The target is the N-acyl amino acid synthase FeeM catalytic core domain-containing protein from Comamonadaceae.

Target sequence: MEFRNNTLRAGFPAPWSMGDTPWQGPDELSATVLSSAADRRLVTHLRQQADVQTEYEVDPGMAALEDVKDDLGVVLAIMRGAEPIGTIRFIPAGHGVTLTERFWSHASAGTVLVGADSWEVGRLIMAPEHRNAELLPRCMTLAFLELLQNAEVQHLHASCHMRMTRLFRRFGFKIHTTCTTGTGKDCALIHGEVNAVAAALKVASPGMVPAQRQMLHA

Starting minibinder sequence: SLIEEINELAEKLKELIEYDPAEARKIVENFDLEKYEDDEDIDVAIWDIVILENKIKKAEIEKKRRQ

All structures and binding effects described here are computed predictions, and none has been measured.

W47L gives a poorer predicted binder than the starting design. On the binder's third helix, W47 lies against target L124, M126, R131, L136, M164 and L167, whereas the leucine variant cannot be placed reliably. Leucine is probably too small to cover this largely hydrophobic patch.

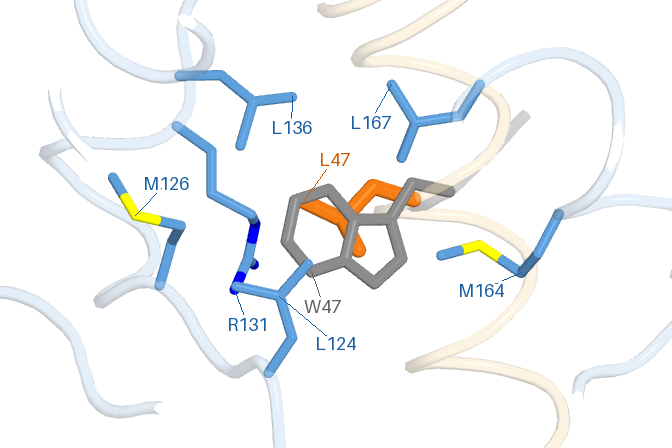
W47L beside target L124, M126, R131, L136, M164 and L167, with the old side chain gray, the new one orange and target residues blue. Only one of the repeated predictions is pictured each time, with dashes for its possible hydrogen bonds; the text counts only contacts that most of the models share.

W47L+E53Q is a far poorer predicted binder than the parent sequence. Its position on the target is again uncertain. Glutamine cannot form the salt bridge between binder E53 and target R163, which may explain why the pair costs more than W47L alone.

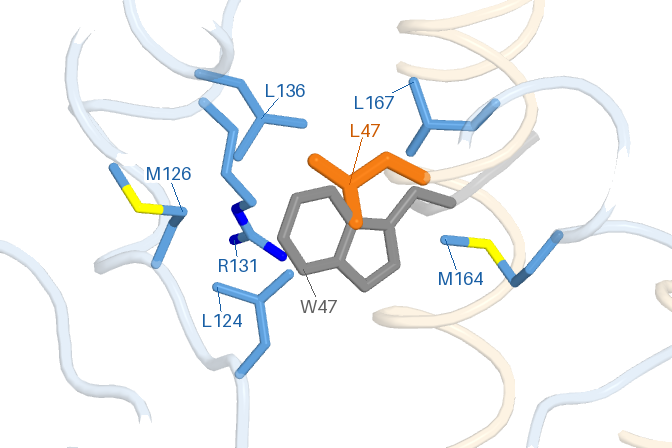
W47L, from W47L+E53Q, with target L124, M126, R131, L136, M164 and L167.

With I61A, predicted binding is essentially unchanged, and the parent sequence stays. Binder I61, further along the third helix, rests against target Q53, while alanine makes no lasting contact. That interaction appears dispensable.

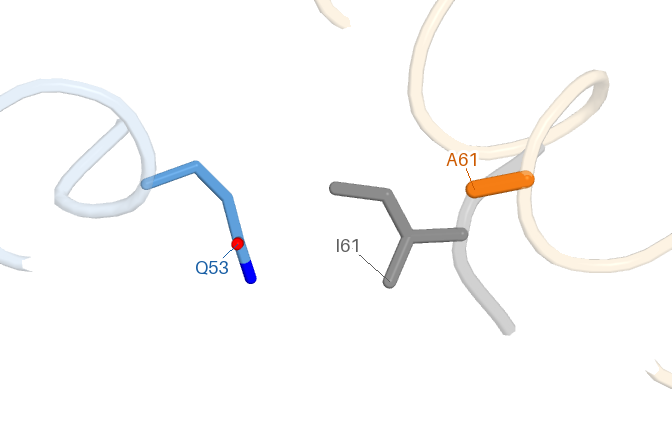
I61A near target Q53.

D48F makes a far poorer predicted binder. Binder D48 forms a salt bridge with target R131, and with phenylalanine no dependable arrangement of the complex emerges. A bulky, nonpolar ring may be hard to accommodate beside this arginine.

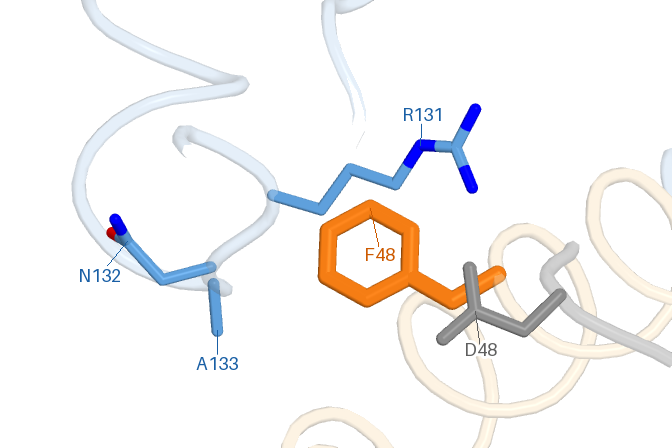
D48F with target R131, N132 and A133.

K57E is a better predicted binder and becomes the parent sequence. The binder's lysine, on the third helix, only grazes target T183 and K185, whereas glutamate forms a salt bridge with K185. Replacing a like charge with an opposite one plausibly explains the gain, which comes even though binder I61 loosens from target Q53.

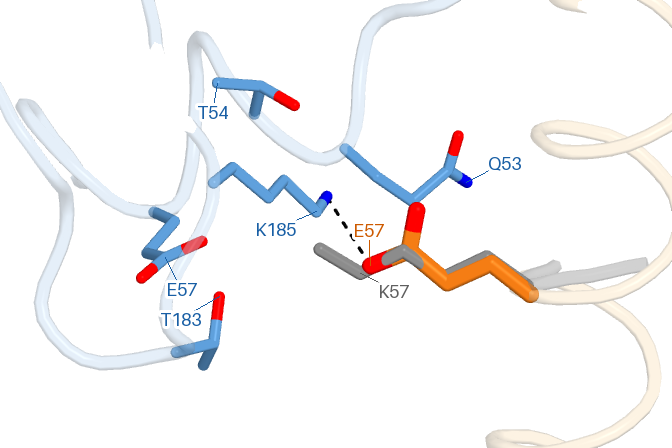
K57E with target Q53, T54, T183 and K185.

I61K yields an equivalent predicted binder and is not retained. Isoleucine and lysine both merely brush target Q53, consistent with a position that contributes little.

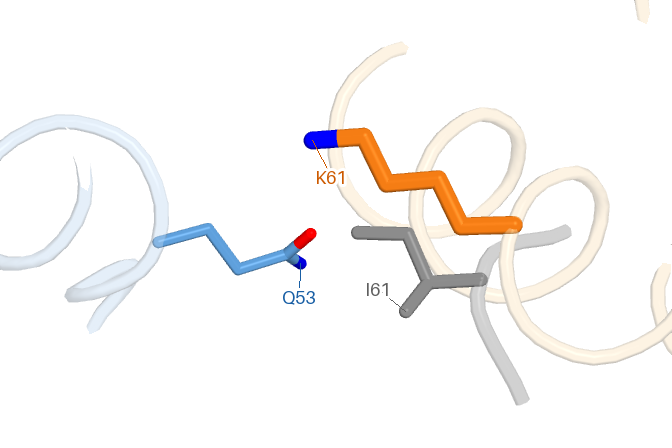
I61K near target Q53.

D41L+N54Q is a far poorer predicted binder. Binder D41, in a loop, is in faint contact with target A133, and leucine has no steady partner. On the third helix, Q54 keeps the hydrogen bond and packing that N54 has with target D51. Elsewhere, binder V44 leaves target R131, while binder D43 and V50 gain packing against target R170 and R163, respectively. These shifts do not clearly explain so large a loss, and neither edit can be singled out.

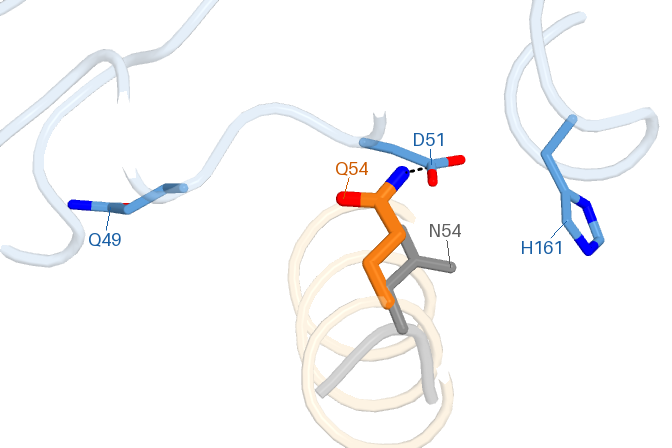
N54Q, from D41L+N54Q, with target Q49, D51 and H161.

E53W+N54Q also gives a poorer predicted binder. Tryptophan leans on target H161 in place of the glutamate's salt bridge with R163, and Q54 again holds target D51. Binder E37 gains a salt bridge to target R166 and binder I61 returns to target Q53, without compensating. Losing the R163 pairing is a plausible cause, but N54Q, present in both of these weaker variants, may also contribute.

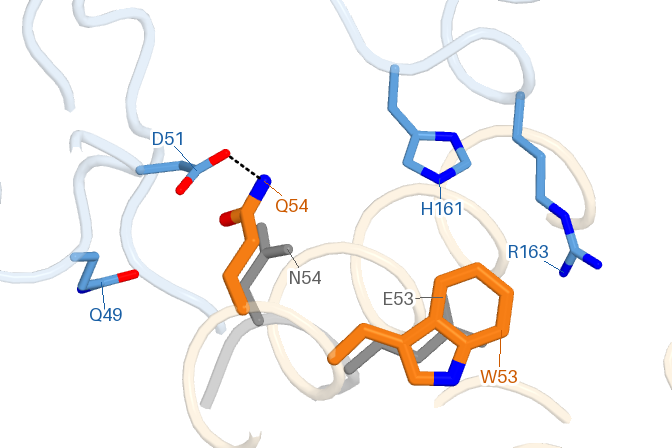
E53W+N54Q with target Q49, D51, H161 and R163.

The I51Q variant is neither a better nor a poorer predicted binder, so isoleucine stays. On the third helix, packing against target R131 gives way to a hydrogen bond with the backbone of target Q49. The two interactions may be of similar value, or both may matter little.

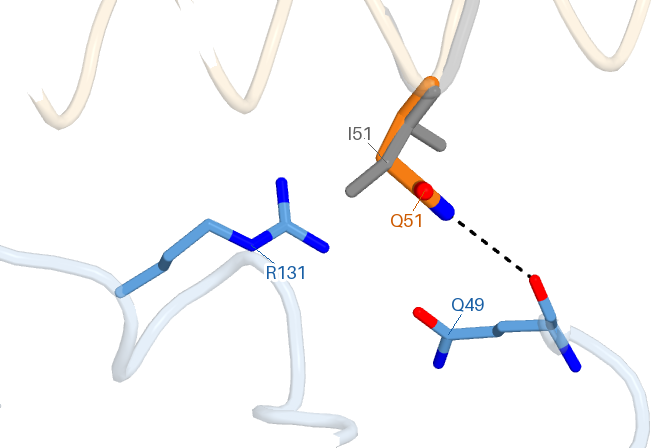
I51Q with target Q49 and R131.

D43Y produces a poorer predicted binder. Binder D43, on the third helix, sits against target R166 and L167 and forms salt bridges with R166 and R170. Tyrosine touches the same helical residues but carries no charge, suggesting that this basic patch needs an acid more than added bulk. Binder V50 also gains contact with target R163, and binder I51 loses target R131.

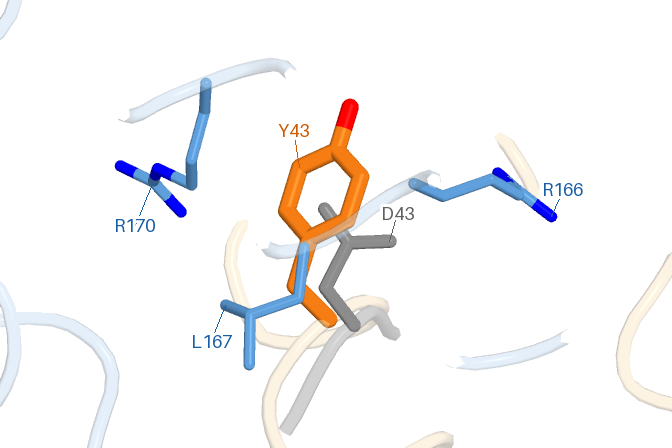
D43Y with target R166, L167 and R170.

E57R is a poorer predicted binder. Arginine hydrogen-bonds to target T54 and T183 and lies along K185, but it replaces the salt bridge with neighboring positive charges. Binder I51 also slips from target R131. As with the original lysine, charge seems decisive, even when new hydrogen bonds are available.

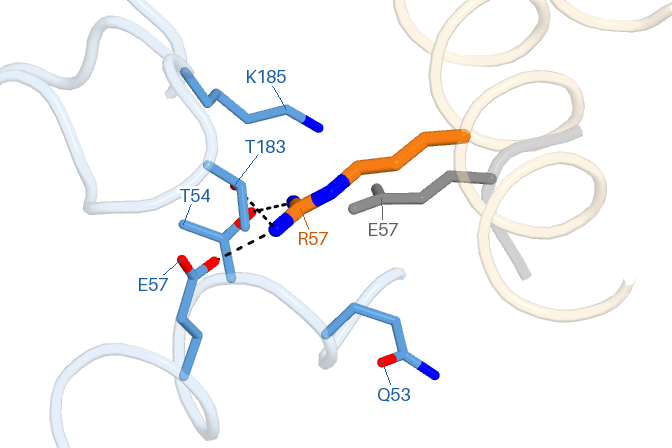
E57R with target Q53, T54, T183 and K185.

D48S+I61K makes a better predicted binder, and both edits enter the parent sequence. Serine hydrogen-bonds to target R131 in place of the aspartate's salt bridge, while binder K61 sits near the like charge of target K185. Binder D41 gains a hydrogen bond to the backbone of target A133, and binder N54 gains a backbone hydrogen bond with target Q53, although binder I51 loses target R131. Because I61K alone is neutral on the same parent, D48S is the likelier source of the gain. A small polar side chain may let the helix settle more closely, which would also fit the result with phenylalanine.

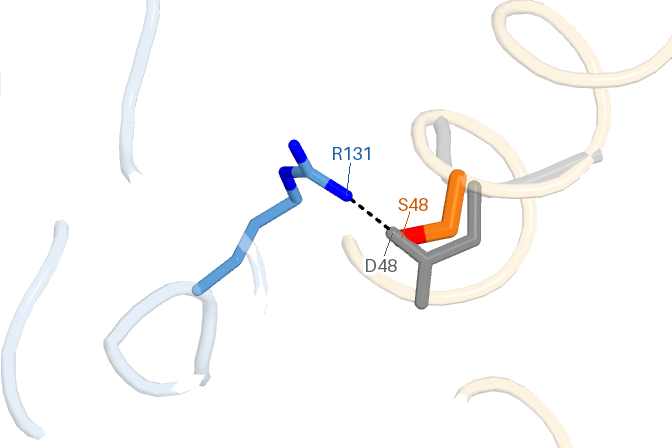
D48S, from D48S+I61K, with target R131.

E37N+E40K leaves predicted binding about where it is and is not carried forward. Both binder positions lie in a loop at the rim of the interface. Residue 37 skims target R166 before and after, while residue 40 stays near target A133 and trades a glancing contact with R170 for one with E134. Such marginal contacts apparently tolerate these changes in charge.

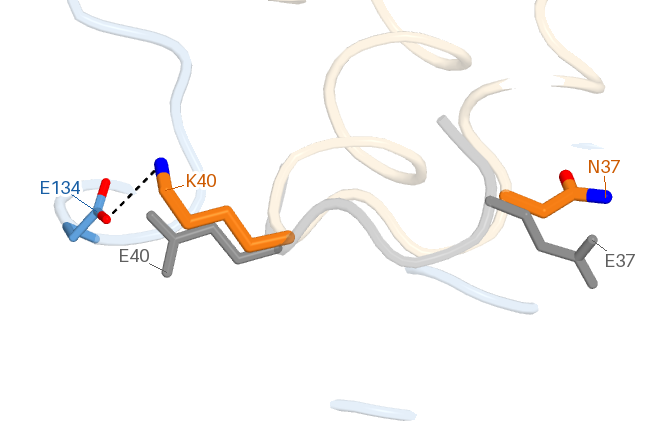
E37N+E40K with target E134.

I3A+E57K is a far poorer predicted binder. On the binder's first helix, alanine grazes target R131 and N132 much as isoleucine does. Lysine replaces the salt bridge to target K185 with a like charge, the binder shifts, and binder N54 loses its backbone hydrogen bond with target Q53. Binder K61 also moves away from K185. The charge reversal fits the earlier results at position 57, though the smaller alanine may add to the loss.

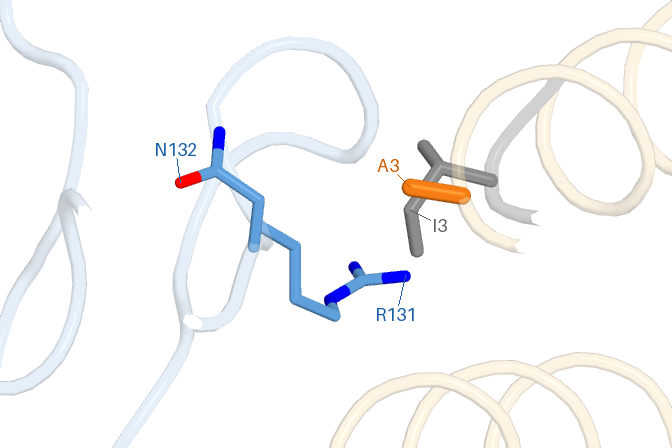
I3A, from I3A+E57K, with target R131 and N132.

I3L+N7L gives a better predicted binder and is carried forward. On the first helix, binder I3 only just reaches target R131 and N132, and binder N7 scarcely meets target P128. L3 now settles against N132, and L7 against P128 and E129. The leucines probably extend the interface by covering the proline ring and nonpolar parts of this target loop, but their separate contributions are unknown.

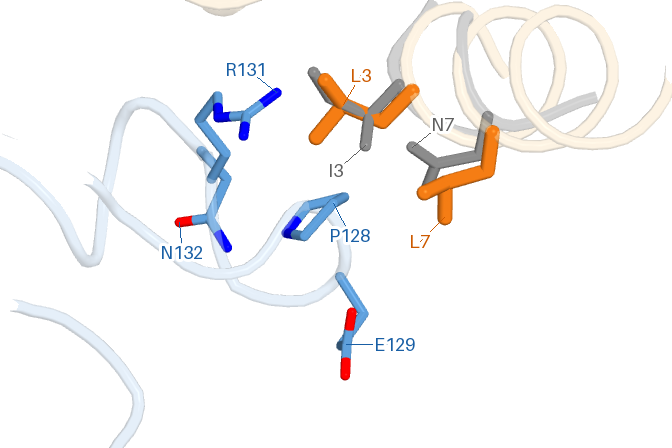
I3L+N7L with target P128, E129, R131 and N132.

The best design overall carries I3L+N7L+D48S+K57E+I61K. It is a far better predicted binder than the starting design, and its interface is modelled with confidence.

Final sequence: SLLEEILELAEKLKELIEYDPAEARKIVENFDLEKYEDDEDIDVAIWSIVILENKIEKAEKEKKRRQ

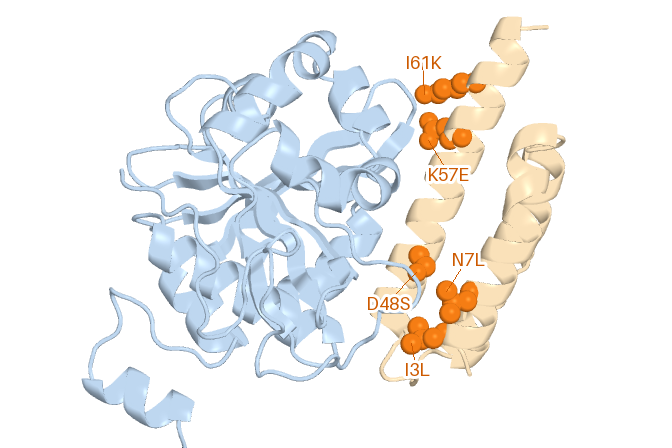
The whole final complex, with the target pale blue, the binder pale orange and side chains that differ from the start as orange spheres.

For this target, the predictions favor a large aromatic anchor supported by acidic side chains. Binder W47 covers the patch around target L124, M126, L136, M164 and L167, with binder V44 and V50 packing nearby. Binder D43, E53 and E57 pair with target R166, R163 and K185, respectively; the evidence for an acid is strongest at 57 and less direct at 53. A small polar residue is favored at binder position 48, facing target R131, as is the leucine pair at 3 and 7 against the target's P128–N132 loop. Binder D41 and N54 supply hydrogen bonds and are best kept, although neither is tested alone, while binder positions 37, 40, 51 and 61 tolerate the changes tried. The predictions argue against shrinking the anchor at 47, placing a bulky ring at 48, removing the charge at 43 or 53, and presenting a positive charge at 57.